# Nanobody mutants against a Rhodospirillales cupin

The target is the Cupin 2 conserved barrel domain-containing protein from Rhodospirillales.

Target sequence: MSVQAYHQSLETKGYDAPVEKTWTPHRLNDTHTHDVDLYLYILDGEMTVSGPGYSTVCRPGDTIEVPGSQDHVEQVGDQGVRFLVATRPAGA

Starting nanobody, numbered sequentially like the target: QVQLVESGGGLVQSGDSLRLSCTASGRISGGYDLGWYRQAPGKRRELVADILIGGRIYYADSVKGRFTISRDNTKDTVYLQMNSLKPEDTAVYYCNADDPRRWLTYWGKGTQVTVSS

Predicted structure:
Amino acid sequence: MSVQAYHQSLETKGYDAPVEKTWTPHRLNDTHTHDVDLYLYILDGEMTVSGPGYSTVCRPGDTIEVPGSQDHVEQVGDQGVRFLVATRPAGA
Amino acid sequence: QVQLVESGGGLVQSGDSLRLSCTASGRISGGYDLGWYRQAPGKRRELVADILIGGRIYYADSVKGRFTISRDNTKDTVYLQMNSLKPEDTAVYYCNADDPRRWLTYWGKGTQVTVSS
């Protein structure tokens, strides 16, 4: 997906304006949840997002949505990761 | 709302040490992932070090063995001890605090570190 398509989809999906984040190589965010839904777009590097029944390697141009109540793990790759993240109130 | 204030920057010579501090205006200790980033002129802001809620610590390869991040939860303060400084470490250093449950991110205004030969 292009970054422009990601930005266009934010309004349709009800997400706020995204922010850019960068995480260190090898960073591990152990199993956790959020109070908000997340919608990520990978700009550089790589991150694996895993949850019940899935494990997704996200590379530049990939997107992923993570529901707020869903347990998940984030594992950053060897080169770090730079990404956009938008949030919205957790779904009903 | 959280405000972060960095201190401890300055002009030093190659091989010197500096200790940066970042103090929060609100209570952030224990509930936030904390970190230090830096930005040299004409470059992207890069991560230097993170210290996560659970105590995991991560460093950029360029600073491993020379820099140490720590936190004092009783003072709502994060530190960066920078040893064996090199001219390549010259940058504005920014404190960062992330609330992982609400995905709220806070940045300090930055403190300049300049390392001359």
């Amino acid at each position: 997906m292009s970054v422009q398509a990601y930005h266009q989809s934010l309004e349709t999906k009800g997400y706020d304006a995204p922010v850019e984040k960068t995480w260190t190589p090898h960073r591990l965010n152990d199993t956790h949840t959020h109070d908000v839904d997340l919608y990520l777009y990978i700009l550089d590097g790589e991150m694996t997002v895993s949850g019940p029944g899935y494990s997704t390697v996200c590379r530049p141009g990939d997107t992923i949505e993570v529901p707020g109540s869903q347990d998940h793990v984030e594992q950053v790759g060897d080169q770090g990761v730079r990404f956009l993240v938008a949030t919205r109130p957790a779904g009903a | 709302q959280v405000q972060l204030v960095e201190s401890g920057g300055g002009l030093v010579q190659s091989g010197d040490s500096l200790r940066l501090s970042c103090t929060a205006s609100g209570r952030i200790s224990g509930g936030y992932d904390l970190g230090w980033y830096r930005q040299a002129p004409g470059k992207r802001r890069e991560l230097v070090a993170d210290i996560l809620i659970g105590g995991r610590i991560y460093y950029a390869d360029s600073v491993k063995g020379r820099f140490t991040i720590s936190r004092d939860n009783t003072k709502d303060t994060v530190y960066l001890q920078m040893n064996s400084l090199k001219p390549e470490d010259t940058a504005v250093y920014y404190c960062n605090a992330d609330d992982p449950r609400r995905w709220l991110t806070y940045w300090g205004k930055g403190t300049q570190v300049t390392v001359s030969s």

All structures and binding effects described here are model predictions, not experimental measurements.

## Mutant 1

L52M with R102S lowers computed binding relative to the starting design, which remains the reference. In CDR2, Leu52 packs against target Arg27, while Arg102 in CDR3 only grazes target Asp35 and Val36. The mutant cannot be placed confidently, so its contacts are unknown.

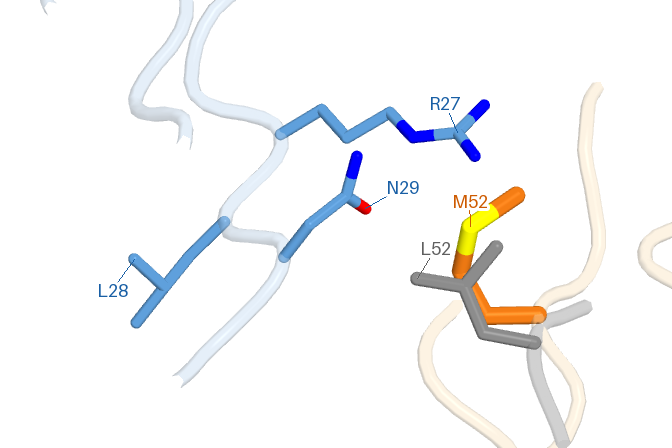
L52M near target Arg27, Leu28 and Asn29, with the old side chain gray, the new one orange and target residues blue. Dashes in these pictures mark polar contacts in a single prediction; some don't hold up in repeat predictions, and the text doesn't count them.

## Mutant 2

With R56N, Y58R and D98I, computed binding goes down. The edits remove salt bridges from Arg56 to target Asp30 and from Asp98 to target Lys21. They also replace Tyr58, which lies against target Thr24, His26 and Arg27 and hydrogen-bonds to the target's Leu28 backbone. No reliable pose emerges.

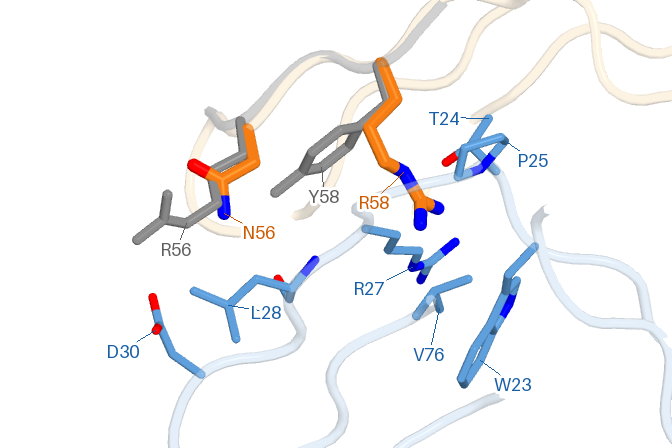
Y58R and R56N, laid onto the reference pose, near target Thr24, Arg27, Leu28 and Asp30.

## Mutant 3

R101L and W103L together reduce computed binding. Arg101 forms a salt bridge with target Asp35, and Trp103 rests on target Lys21, Trp23, His34, Leu38, Phe83 and Val85. Leucine supplies neither the charge nor the broad ring, which may explain the uncertain pose.

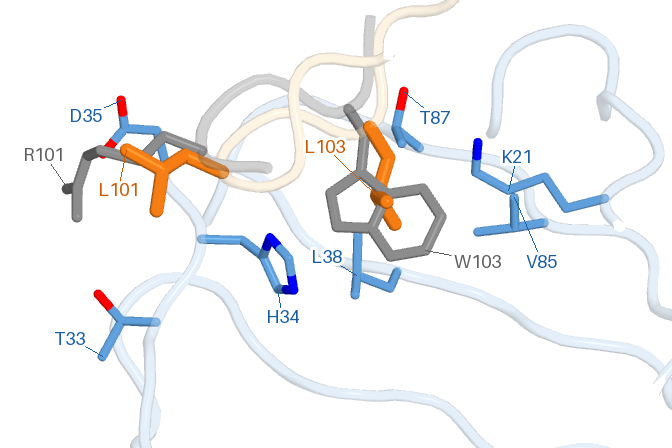
W103L and R101L near target Lys21, His34, Asp35, Leu38 and Val85.

## Mutant 4

Computed binding falls with L52D and R102K, and the pose is unresolved. Although aspartate complements the charge of target Arg27, it lacks the nonpolar surface that Leu52 presses against that residue. The lysine edit conserves charge.

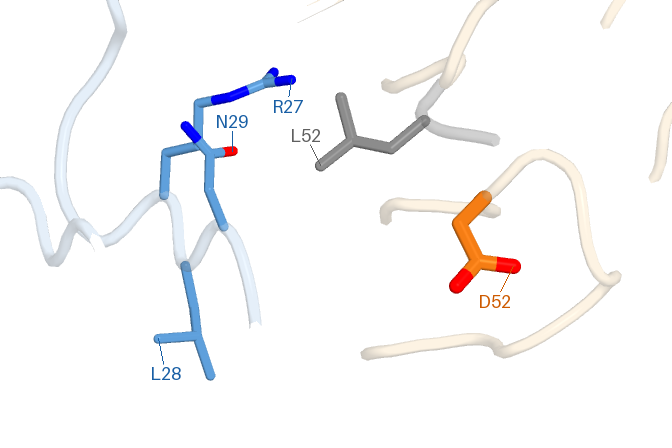
L52D near target Arg27, Leu28 and Asn29.

## Mutant 5

D98E, R101K and W103M raise computed binding, and this mutant becomes the reference. The longer Glu98 keeps the salt bridge to target Lys21, reaches target Arg27 for another, and hydrogen-bonds to target Trp23. Lys101 trades the salt bridge with target Asp35 for a hydrogen bond to target Thr33, keeping its backbone pairing. Met103 preserves the tryptophan's contacts except target Phe83. Glutamate's reach is a plausible cause, though no edit is isolated.

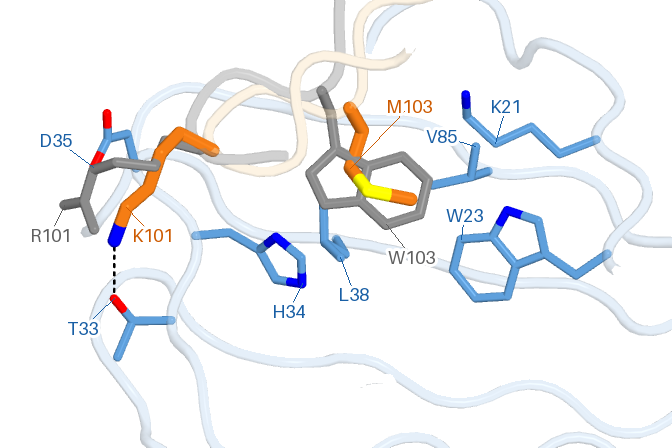
W103M and R101K near target Trp23, Thr33, His34, Asp35 and Leu38.

## Mutant 6

D50E, R56F and Y59I send computed binding down. Glu50 retains the aspartate's bonds to target Thr24 and Arg27, and position 59 still has no stable contact. Phe56 leans on target Arg27 but gives up the salt bridge to target Asp30. Framework contacts also go, including Tyr37's hydrogen bond to the target's Thr22 backbone.

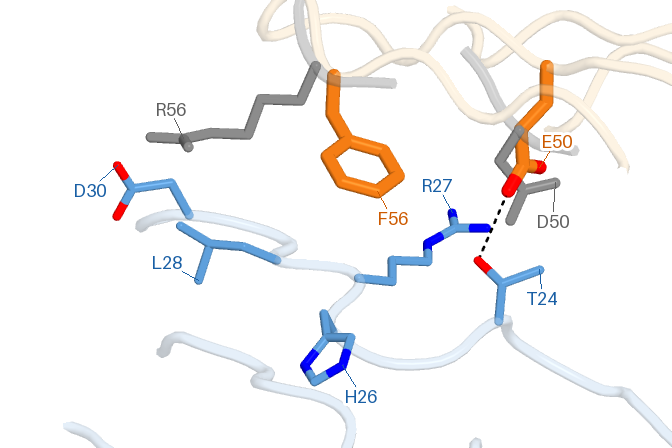
D50E and R56F near target Thr24, Arg27 and Asp30.

## Mutant 7

Y58F with T105R causes a large drop in computed binding, leaving no dependable pose. Phenylalanine lacks the hydroxyl that presumably bonds to the target's Leu28 backbone. Arginine replaces Thr105, a hydrogen-bond partner of target Lys21, with a charge that could repel that lysine.

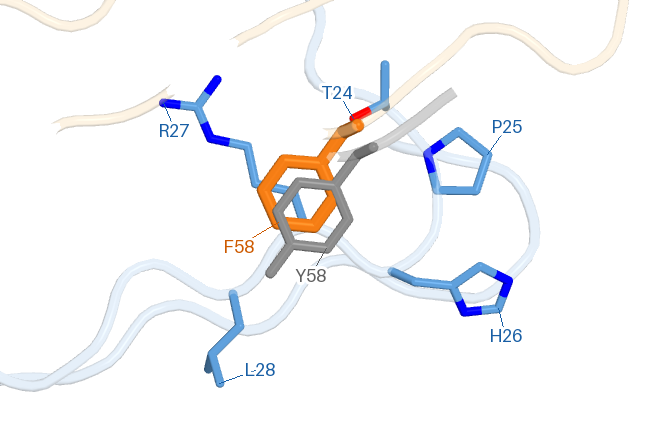
Y58F near target Thr24, His26, Arg27 and Leu28.

## Mutant 8

With L52Q and M103Y, computed binding goes down sharply. Both edits bring polar groups to packing sites, beside target Arg27 and target Trp23 and Leu38, respectively. That mismatch is only an inference, since the mutant's placement is uncertain.

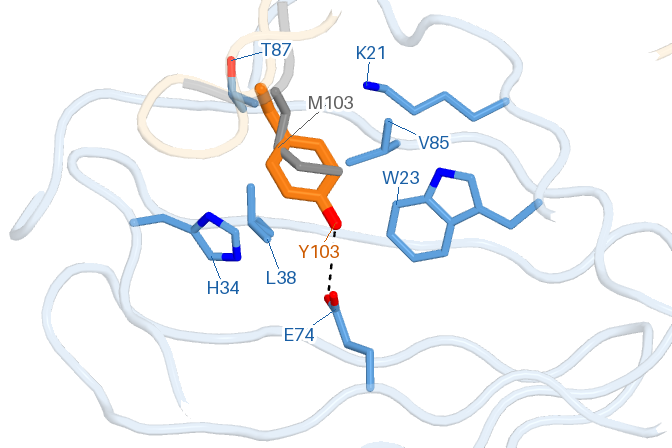
M103Y near target Trp23, His34, Leu38 and Val85.

## Mutant 9

R102K and T105F produce a large rise in computed binding, and both enter the reference. Lys102 forms a salt bridge with target Asp35, which the arginine only brushed. Phe105 exchanges a hydrogen bond for packing across Val19, Lys21 and Val85 on the target's strands, where the valines and the lysine's hydrocarbon stem suit a nonpolar ring. Target Lys21 loses contact with binder Met103 but gains hydrogen bonds from binder Tyr37 and Asn96. R102K also appeared in mutant 4, so its earlier result may reflect L52D.

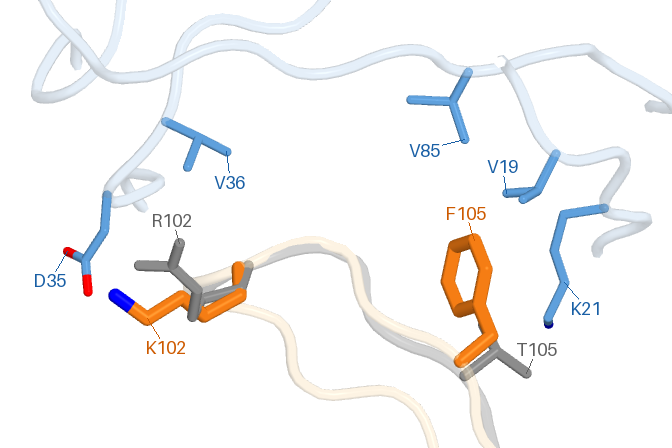
T105F and R102K near target Val19, Lys21, Asp35 and Val85.

## Mutant 10

Computed binding drops steeply with Y59W and E98L, and no trustworthy pose remains. Tyr59 hardly meets the target, whereas Glu98 bridges target Lys21 and Arg27. Losing the acid between those positive charges is the likelier cause.

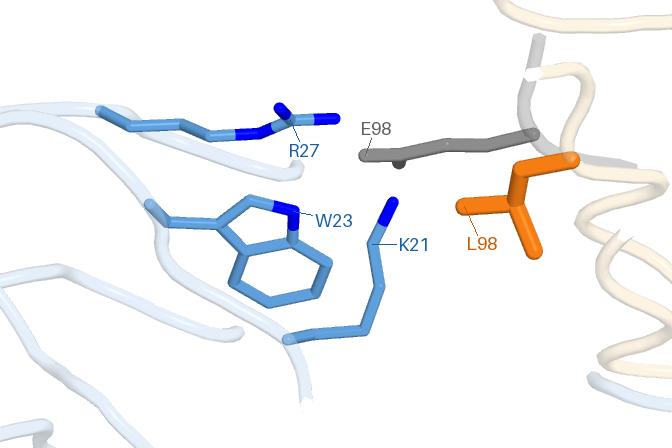
E98L near target Lys21, Trp23 and Arg27.

## Mutant 11

D50R, K101L and F105Y lower computed binding greatly. Arg50 reverses the charge that paired with target Arg27, Leu101 has no side-chain donor for target Thr33, and Tyr105 adds a hydroxyl near the target's valines. With the pose unresolved, any could contribute.

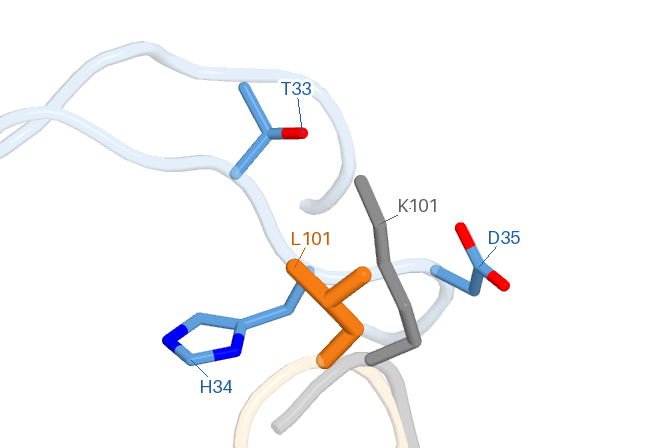
K101L, laid onto the reference pose, near target Thr33, His34 and Asp35.

## Mutant 12

With I57T and Y59F, computed binding goes up, and both CDR2 edits join the reference. Position 57 has no lasting target contact before or after, and Phe59 skims target Thr24 and Pro25 as tyrosine did. The contacts do not explain the gain.

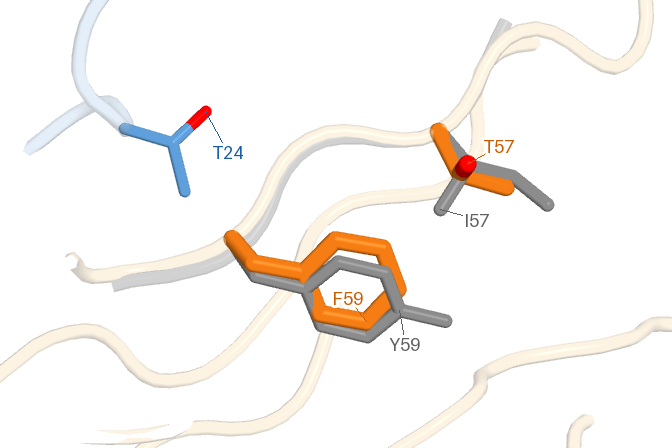
Y59F and I57T, with target Thr24.

## Mutant 13

F59G and P100A decrease computed binding. Gly59 just brushes target Thr24, and Ala100 keeps the backbone hydrogen bond to target His34. Binder Glu98 and Met103 stop packing on target Trp23, though Met103 reaches target Val85. Both edits add backbone freedom, which may loosen the loops.

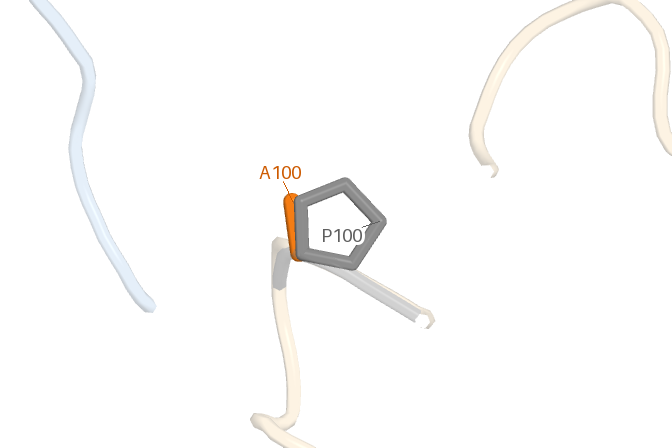
P100A, with no target residue close enough to be drawn.

## Mutant 14

Y58F, N96S and K101L bring computed binding far down. Phe58 packs as before but loses the hydrogen bond to the target's Leu28 backbone. The shorter Ser96 no longer bonds to target Lys21, and Leu101 keeps only its backbone bond with target Asp35. These losses probably add up.

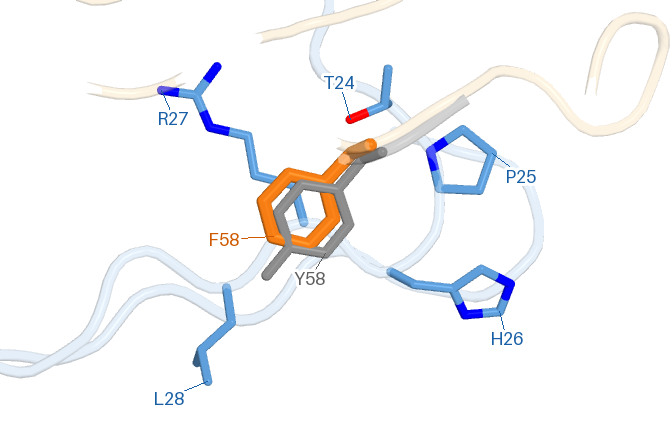
Y58F beside target Thr24, Pro25, His26, Arg27 and Leu28.

## Mutant 15

Under L52F and F105E, computed binding falls heavily and the pose becomes uncertain. Phe52 adds bulk beside target Arg27. Glutamate might pair with target Lys21, but is a poor substitute for a ring covering target Val19 and Val85.

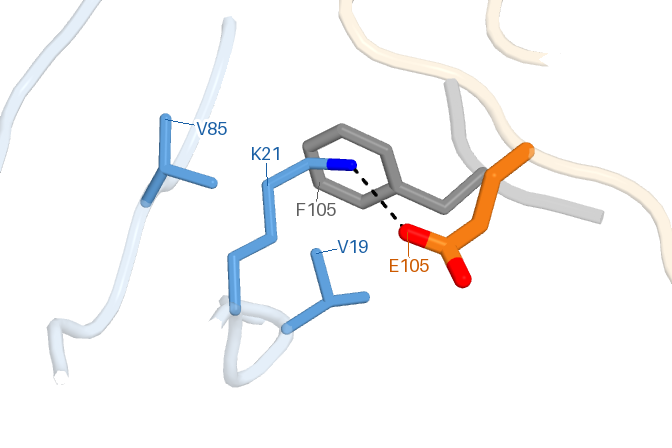
F105E near target Val19, Lys21 and Val85.

## Mutant 16

E98F with K102L reduces computed binding by a wide margin. Neither nonpolar replacement can sustain the salt bridges from Glu98 to target Lys21 and Arg27 or from Lys102 to target Asp35. This may be why no convincing pose is found.

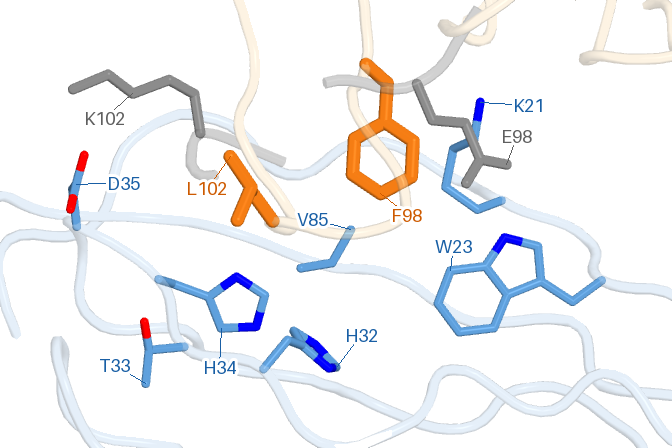
E98F and K102L near target Lys21, Trp23, His34 and Asp35.

## Mutant 17

Y58L and K102L give a large decline in computed binding. Leu58 still packs on target Thr24 and Arg27 but loses target His26 and the bond to target Leu28. Leu102 forfeits the salt bridge to target Asp35. A new one between framework Arg44 and target Glu20 evidently does not compensate.

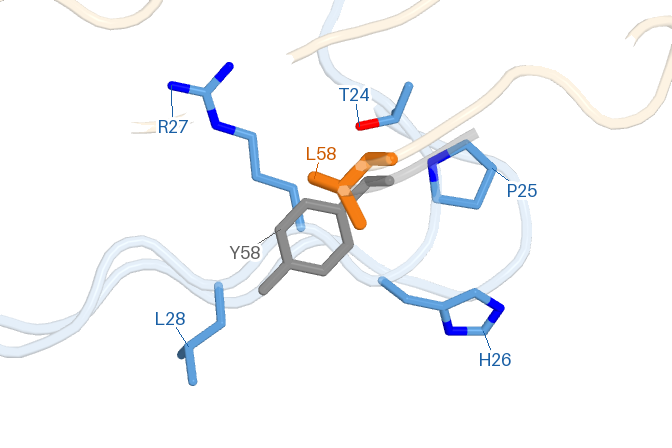
Y58L near target Thr24, His26, Arg27 and Leu28.

## Mutant 18

With D50E, E98D and M103G, computed binding goes down substantially. Glu50 gains contacts around target Trp23 and Thr24, but the shorter Asp98 holds only target Lys21. Gly103 abandons the packing on target Trp23, His34 and Leu38. These CDR3 losses, with reduced framework contact, probably outweigh the gains.

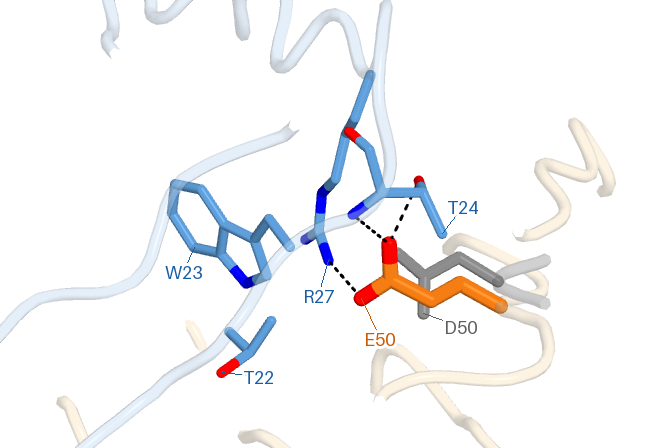
D50E near target Thr22, Trp23, Thr24 and Arg27.

## Mutant 19

F59E and F105T lower computed binding markedly. Glu59 makes no persistent contact. Thr105 recovers its hydrogen bond to target Lys21 but leaves target Val19 and Val85, and binder Tyr37 loses its bond to that lysine. The result mirrors mutant 9, suggesting that the ring matters.

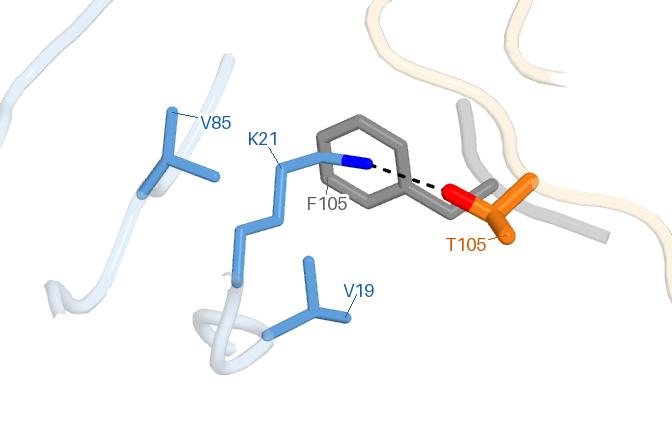
F105T near target Val19, Lys21 and Val85.

## Final design

Mutant 12 is the best overall, carrying I57T, Y59F, D98E, R101K, R102K, M103 from the W103M edit, and T105F. Its computed binding is far above the start, and its interface is confidently predicted.

Final sequence: QVQLVESGGGLVQSGDSLRLSCTASGRISGGYDLGWYRQAPGKRRELVADILIGGRTYFADSVKGRFTISRDNTKDTVYLQMNSLKPEDTAVYYCNAEDPKKMLFYWGKGTQVTVSS

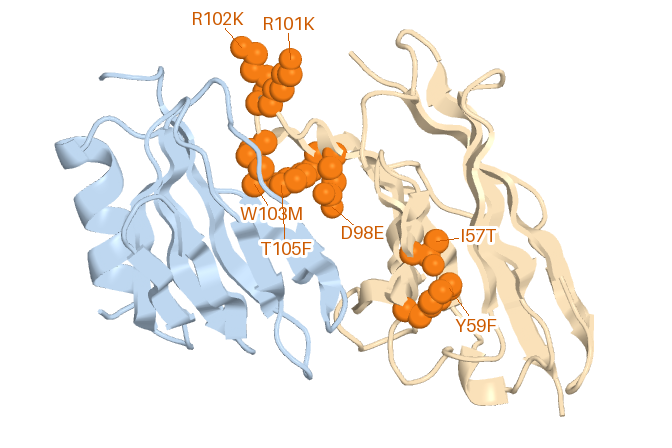
The final complex, with the target pale blue, the binder pale orange and side chains that differ from the start as orange spheres.

## What the predictions favor

Because edits always came in combination, preferences at single positions are inferences. The predictions favor acids facing target Lys21 and Arg27: binder Glu98 is long enough to reach both, while Asp33 and Asp50 also engage the arginine. Binder Tyr37 and Asn96 give target Lys21 further hydrogen bonds. At the target's Asp35 loop, the favored arrangement is backbone bonding from binder Pro100 and Lys101, with a salt bridge from Lys102.

Nonpolar packing completes the interface, with binder Phe105 over target Val19 and Val85, Met103 against target Trp23 and Leu38, and Leu52 on target Arg27. Binder Tyr58 supplies both a ring and a hydrogen bond to the target's backbone.

The predictions disfavor mutants that remove the charges at binder positions 98, 101 or 102, put positive charge at 50, make 105 polar, strip the side chain from 103, or replace Leu52 or Tyr58.